Side-chain substitutions in a nanobody against a YolD-like protein

The site on this YolD-like protein from Bacillaceae poses a mixed chemical problem: acidic side chains and lysines lie close to exposed hydrophobic residues. A binder has to cover the nonpolar surface without stranding charges away from water. All structures and binding effects described here are computed, not measured.

Target sequence: MVNDRGSIKWTSLMLPEHVELLRGIHESNKKVTKPILDEQEIEHINQQLIHADEQGSTIEVSVYEDGIIQKYSGSVQINKMEKTIKLNRHTFSFENILSVE

Starting nanobody: QVQLVESGGGLVQAGGSLRLSCAASRRLSSFFVVAWFRQAPGKEREFVAKIFWGSGSTTYGDSVKGRFTISRDKGKNTVYLQMDSLKPEDTAVYYCAARDLLDLLFYNTEYAYWGQGTQVTVSS

Computed backbone of the complex, before any changes:
């Protein structure tokens, strides 16, 4: 299978090697560098958020906050003016969202 | 808000080269896409090339692939379009446009910021 883009897709950032790194850092409570997403990955996240907001779906997001990646679940409300999403009682900036499931 | 200013247009003979510049009024975040579009009289606006500010990844329209190169200089907050092997068919007003991928109003085809355009004329 040929890798036609030369970069890892956003979902590939959660490959075993990235999961193992994050597990080790979590145990040490060490901060990590914010993952770099490509254009396609960010567009996919945007589509998932818009779709979930329109349908009232429950989703799970991975969010980068202060050097730590954490997961949150809930129904999403988008605030386009502030460029944030609200999941239950939590509010996150679009720029810190790494994945939506 | 972002203001975009194009420069570098002009008159050139077929087979020649030009380099267009697009300067942004403020620092662009890694979530911006900057693109060149062109429009010839009586024709629809055509996608030319785009660059993702974060990674530097590029995409080209079929009519210019292999002849045009888009690039960026983060330090100067500027995008370039190097146009080589120019043809009379490349004659158009060239527009710089930008979109912020974090602006959920950008449903894949909407660019929120546009320059005034710069004329490129390729004579035979």
């Amino acid at each position: 299978m040929v890798n036609d883009r030369g970069s890892i897709k956003w979902t590939s950032l959660m490959l075993p090697e990235h999961v193992e790194l994050l597990r080790g850092i979590h145990e040490s409570n060490k901060k990590v560098t914010k993952p770099i997403l490509d254009e396609q990955e960010i567009e996919h996240i945007n589509q998932q958020l818009i779709h979930a907001d329109e349908q009232g779906s429950t989703i799970e997001v991975s969010v980068y906050e202060d050097g730590i990646i954490q997961k949150y679940s809930g129904s999403v409300q988008i605030n386009k003016m502030e460029k944030t999403i609200k999941l239950n009682r939590h509010t996150f900036s679009f720029e810190n969202i790494l994945s939506v499931e | 808000q972002v203001q975009l200013v194009e420069s570098g247009g002009g008159l050139v003979q077929a087979g020649g080269s030009l380099r267009l510049s697009c300067a942004a009024s403020r620092r662009l975040s890694s979530f911006f896409v900057v693109a060149w579009f062109r429009q010839a009289p009586g024709k629809e606006r055509e996608f030319v090339a785009k660059i993702f500010w974060g990674s530097g990844s590029t995409t080209y329209g079929d009519s210019v692939k292999g002849r045009f190169t888009i690039s960026r200089d983060k330090g100067k907050n500027t995008v370039y379009l190097q146009m080589d092997s120019l043809k009379p068919e490349d004659t158009a007003v060239y527009y710089c446009a930008a979109r912020d991928l974090l602006d959920l109003l950008f449903y894949n085809t909407e660019y929120a910021y546009w320059g005034q355009g710069t004329q490129v004329t390729v004579s035979s």

Numbering runs sequentially along each chain, not by an antibody scheme. On the target, E39, I42, E43, N46, Q47, I50, F94 and E95 are helical, I78 and K83 lie in strands, and I36, L37, D38, K80 and M81 lie in loops. Substitutions are always in the binder, and each variant is compared with its parent, the best design so far.

The first variant is R99W/Y107E, in CDR3. R99 forms salt bridges with target E39 and E43, and Y107 packs on target I50. With these substitutions, predicted affinity falls sharply. No reliable pose emerges. Tryptophan cannot pair with the glutamates, a plausible cost, though its effect is not isolated.

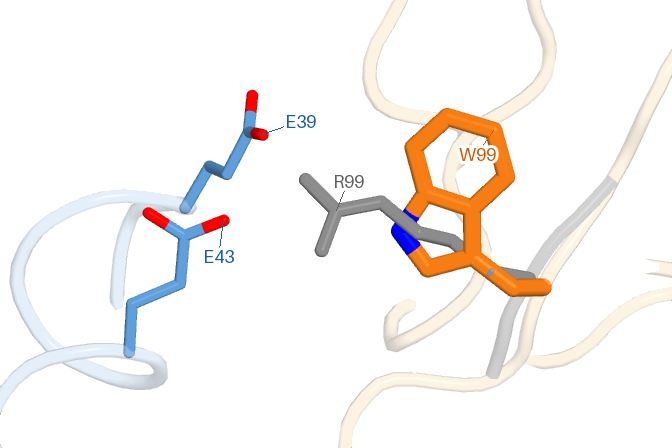
R99W overlaid on the parent's pose near target E39 and E43, with the old side chain gray, the new one orange and target residues blue. Dashes in these pictures mark polar contacts in a single prediction; a bond that most other predictions lack is treated as absent in the text.

L101A/L105Y/F106Y also alters CDR3. L101 lies against target E39, I42 and E43 and hydrogen-bonds through its backbone to N46; L105 touches target K80, and F106 has no steady partner. The variant is predicted to be affinity-reducing. Its placement is uncertain, but alanine probably leaves I42 less covered.

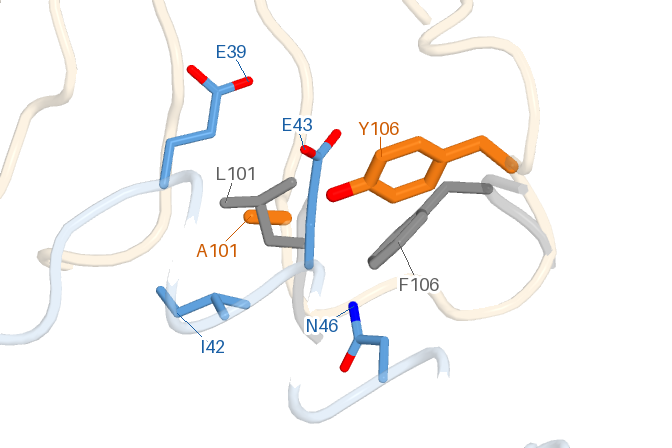
L101A and F106Y with target E39, I42, E43 and N46.

F52L/L101R/Y107R replaces the CDR2 ring resting on target D38 and E39, along with the residues covering I42 and I50. The modelled interface is likely far worse than the parent's. No pose is well defined. Despite the acids nearby, arginine may suit these nonpolar contacts poorly.

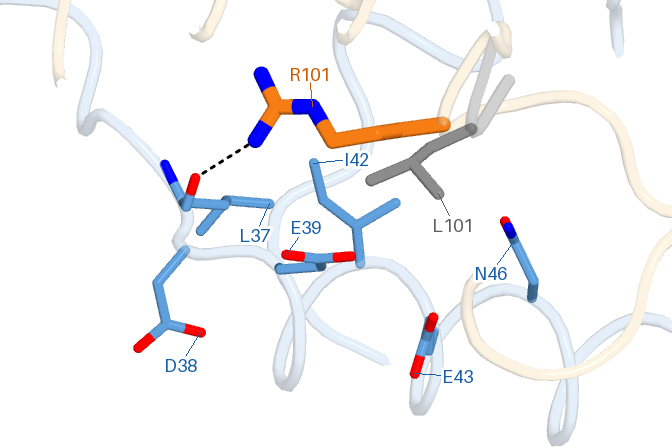
L101R with target E39, I42, E43 and N46.

L105R changes only the leucine that touches target K80. Predicted affinity rises sharply, and this variant becomes the parent. R105 keeps the K80 contact and adds target M81. No salt bridge appears, so the gain may come from a longer side chain lying along the loop while its charge stays solvated.

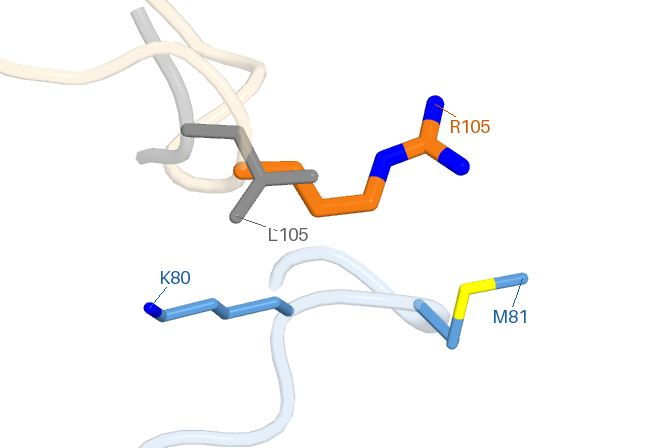
L105R with target K80 and M81.

L102R/R105A removes that arginine and replaces the CDR3 leucine on target F94 and E95. The prediction is strongly affinity-reducing, with no dependable pose. Alanine is probably too short to reach M81, and arginine may pack poorly on F94.

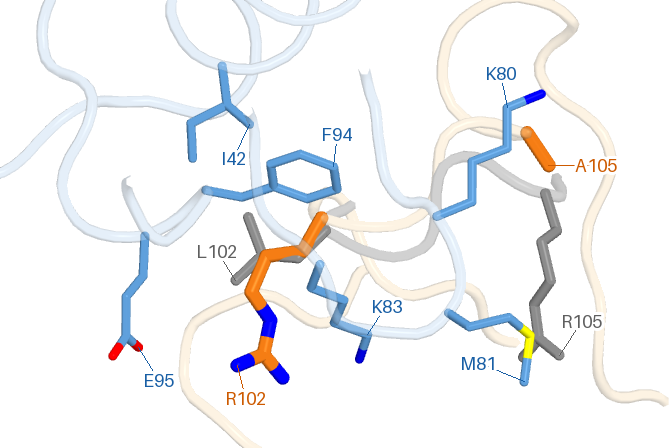
L102R and R105A overlaid on the parent's pose, with target K80, M81, F94 and E95.

K50N/F52H/R105W alters the CDR2 salt bridge to target E39, the ring on D38 and E39, and the contact with K80 and M81. The interface is expected to be much poorer than the parent's. The model cannot place this variant confidently. Losing the lysine's charge or the arginine's flexible reach could each contribute.

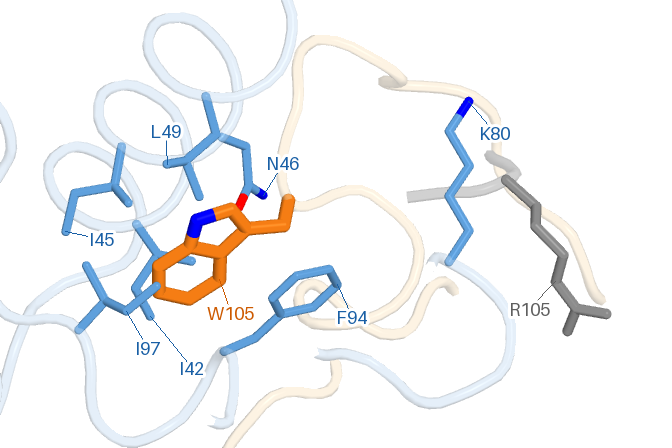
R105W overlaid on the parent's pose, with target residues including I42, N46, K80 and F94.

In F31Y/L104E, the CDR1 phenylalanine being replaced touches target I42 and E95, and the CDR3 leucine sits among N46, I50, I78, K80 and F94. Computed affinity drops steeply, and no convincing pose remains. Burying a carboxylate in this largely hydrophobic patch is a likely penalty.

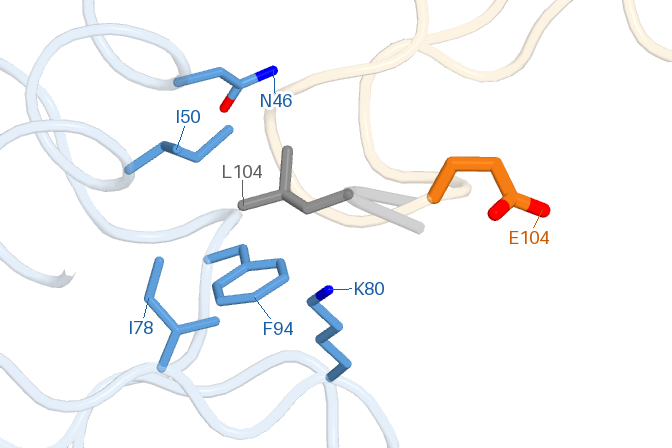
L104E with target N46, I50, I78, K80 and F94.

L101F/L104F puts aromatic rings in place of the leucines on target I42 and in the patch around F94. The pair is predicted to be strongly affinity-reducing. The binding geometry is unresolved, but since both positions stay hydrophobic, size or shape is the likelier problem.

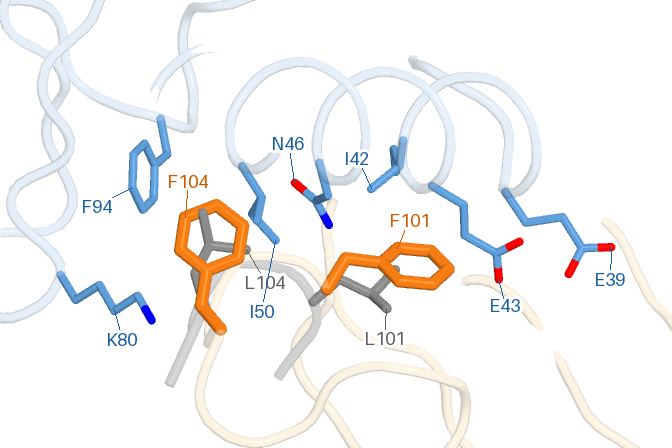
L101F and L104F with target I42, N46, I50 and F94.

V33N/L104M/R105D changes the CDR1 valine against target E39, the leucine beside F94, and the arginine on K80 and M81. The predicted interface is worse than the parent's. N33 gains a hydrogen bond to E39, but M104 retains only N46 and F94, and D105 merely grazes K80. The lost packing seems to outweigh the new bond.

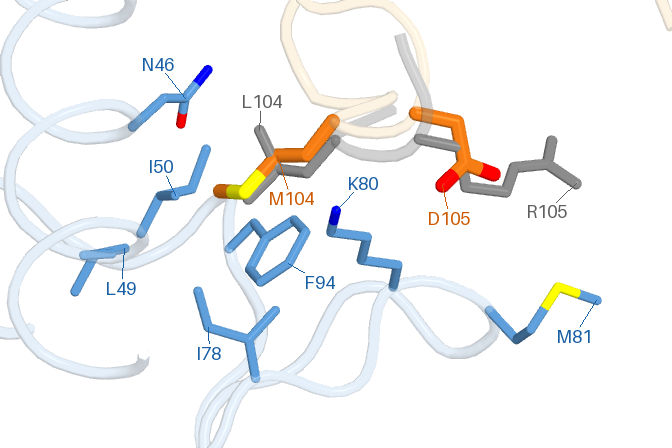
L104M and R105D with target N46, I50, K80, M81 and F94.

S30D/Y107D replaces a CDR1 serine with no steady contact and a tyrosine now lying on target N46, Q47 and I50. Predicted affinity rises, and both substitutions are carried forward. Neither aspartate touches the target consistently, and binder L101 loses its contact with E43, so the contacts do not explain the gain. The tyrosine appears dispensable, which points toward R99W as the larger cost in R99W/Y107E.

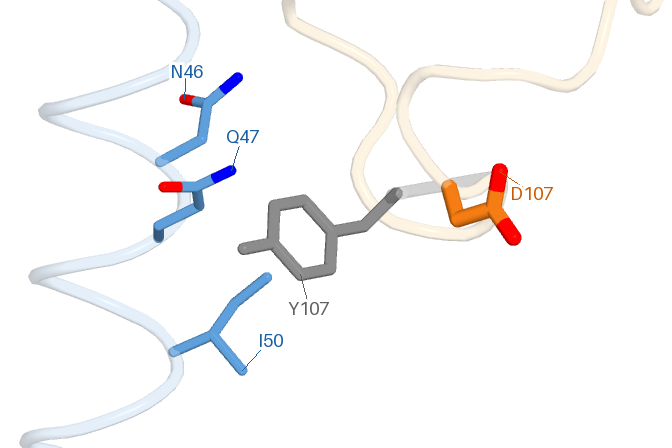
Y107D with target N46, Q47 and I50.

F31I/F52K removes the rings that meet target I42 and E95 on one side and D38, E39 and I42 on the other. The computation classes it as strongly affinity-reducing and yields no trustworthy pose. Flat rings may fit here in a way that branched or flexible chains cannot, even a lysine beside acids.

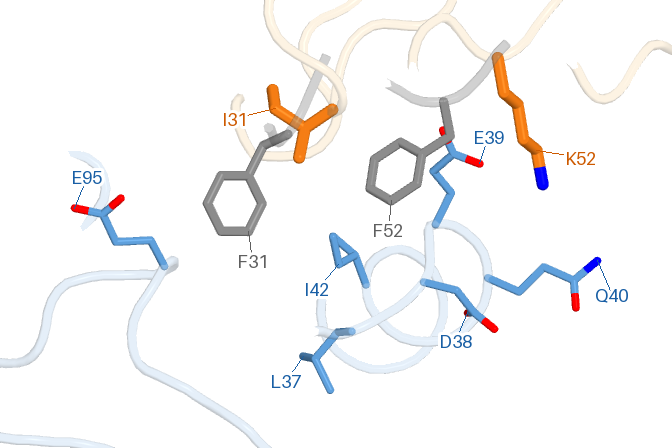
F31I and F52K with target D38, E39, I42 and E95.

In F31Y/L102T/L104I, the original residues touch target I42 and E95, F94 and E95, and N46, K80 and F94, respectively. The modelled interface is likely far worse than the parent's. The pose shifts: Y31 adds a hydrogen bond to the E95 backbone, T102 keeps the same partners, and I104 exchanges K80 for I50 and I78. These contacts do not account for the loss, although branching close to the backbone may reseat CDR3 unfavorably.

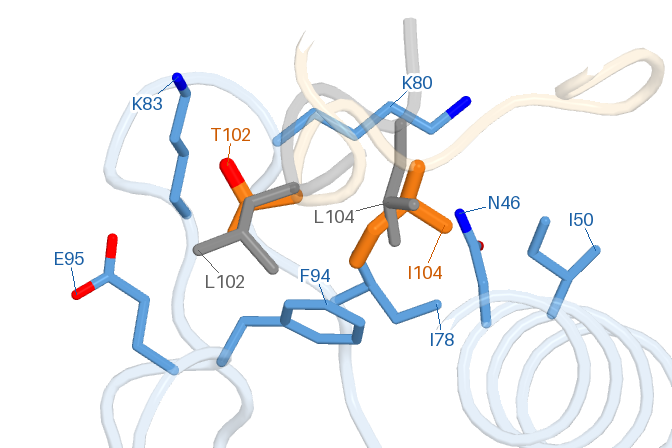
L102T and L104I with target N46, I50, I78, F94 and E95.

F52H/S55R/L101I alters the ring on target D38, E39 and I42, a CDR2 serine with no steady partner, and the leucine on E39 and I42. Predicted affinity rises, making this the new parent. H52 stays on D38 and E39, while R55 packs along target I36, L37 and D38 and hydrogen-bonds to the I36 backbone. I101 keeps the backbone bond to N46 and restores the E43 contact, and binder S57 gains a hydrogen bond to D38. The wider CDR2 footprint is a plausible cause, though no substitution is isolated. Histidine is evidently tolerated here, so the earlier K50N/F52H/R105W loss more likely reflects its other changes.

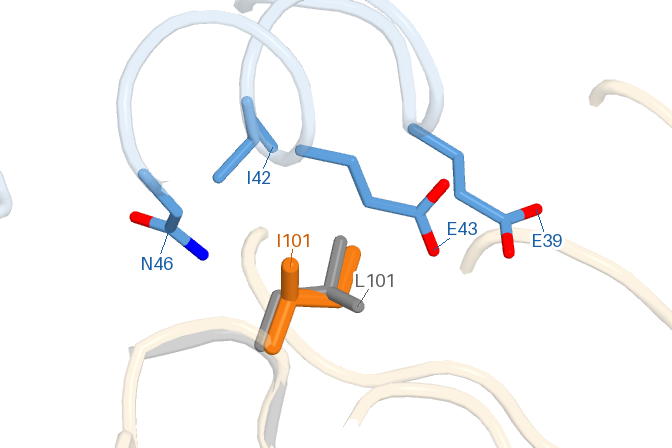
L101I with target E39, I42, E43 and N46, the parent overlaid on the variant's pose.

S57K/L102D/L104I replaces the serine bonded to target D38 and both leucines that touch F94. It is predicted to be strongly affinity-reducing, and its pose is indeterminate. Aspartate at 102 would set a negative charge against F94 and beside E95, probably an unfavorable setting.

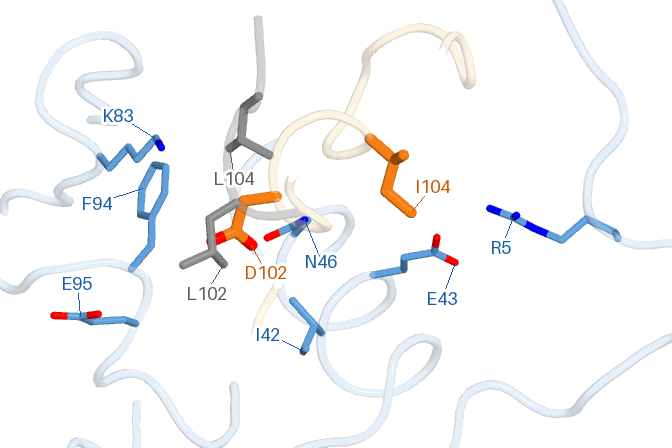
L102D and L104I overlaid on the parent's pose, with target N46, K83, F94 and E95.

N108K changes a CDR3 asparagine that only brushes target E43 and Q47. The computed interface is about equal to that of the parent, which is retained. K108 rests on E43 without forming a salt bridge, and this peripheral contact seems to add little.

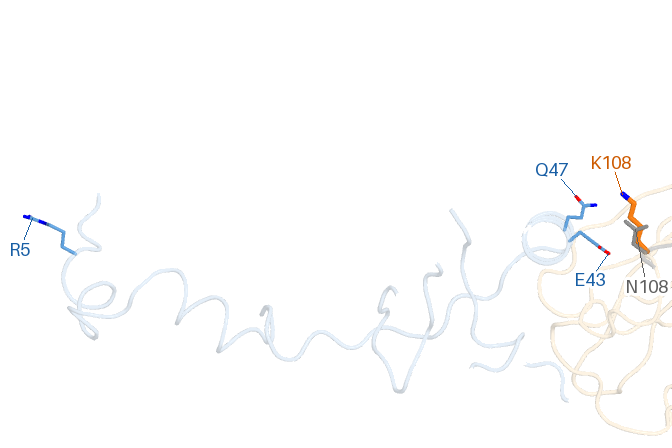
N108K with target R5, E43 and Q47.

R55F/T59G/L104F replaces the arginine along target I36 to D38, a CDR2 threonine with no steady contact, and the leucine on N46, I50, K80 and F94. Predicted affinity falls sharply, with no credible pose. Phenylalanine at 55 cannot donate the arginine's hydrogen bond, and a ring may again be too bulky at 104.

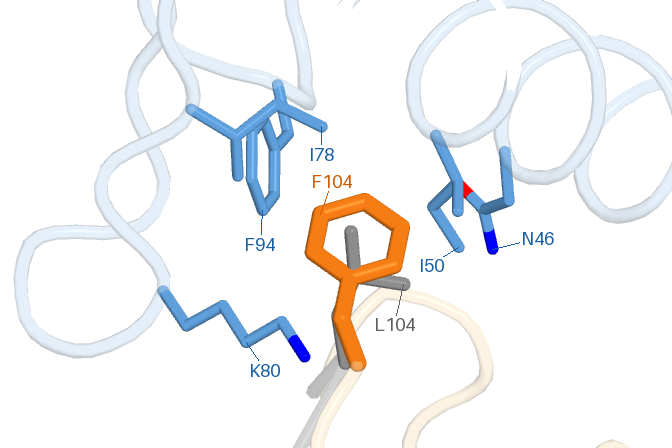
L104F overlaid on the parent's pose, with target N46, I50, I78, K80 and F94.

The best design carries S30D/F52H/S55R/L101I/L105R/Y107D. Its predicted binding is far better than that of the starting nanobody, and its interface is modelled with confidence. In this model, binder D30 also touches target I36, binder D103 touches K83, and R105 rests on M81.

Final nanobody: QVQLVESGGGLVQAGGSLRLSCAASRRLSDFFVVAWFRQAPGKEREFVAKIHWGRGSTTYGDSVKGRFTISRDKGKNTVYLQMDSLKPEDTAVYYCAARDILDLRFDNTEYAYWGQGTQVTVSS

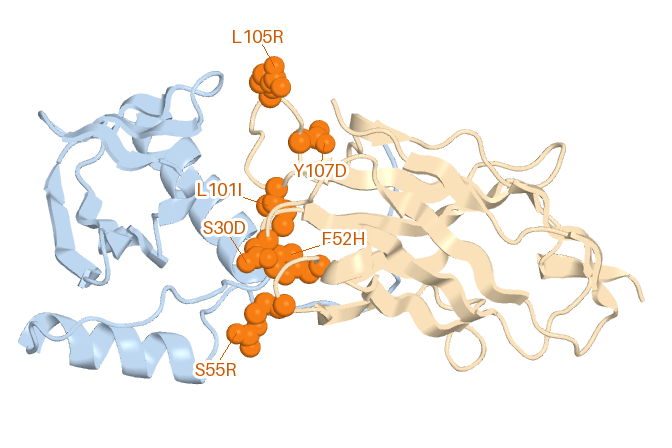
The final complex, with the target pale blue, the binder pale orange and side chains that differ from the start as orange spheres.

The predictions favor a compact hydrophobic CDR3 core: isoleucine or leucine at binder position 101 over target I42, and leucines at 102 and 104 around F94. Around that core they favor retaining the salt bridges from binder K50 to target E39, R99 to E39 and E43, and D100 to K83, together with F31 and a ring at 52. At the edges, they favor arginine at 105 against M81, the only gain traced to a single substitution, and arginine at 55 along the I36 to D38 loop, with S57 bonded to D38.

The predictions disfavor charged or aromatic residues in the core, polar replacements for L102, and short side chains at 105. Every variant that replaces L104 fares worse, even with methionine or isoleucine. Because these losses all involve several substitutions at once, they are cautions about each position rather than proof.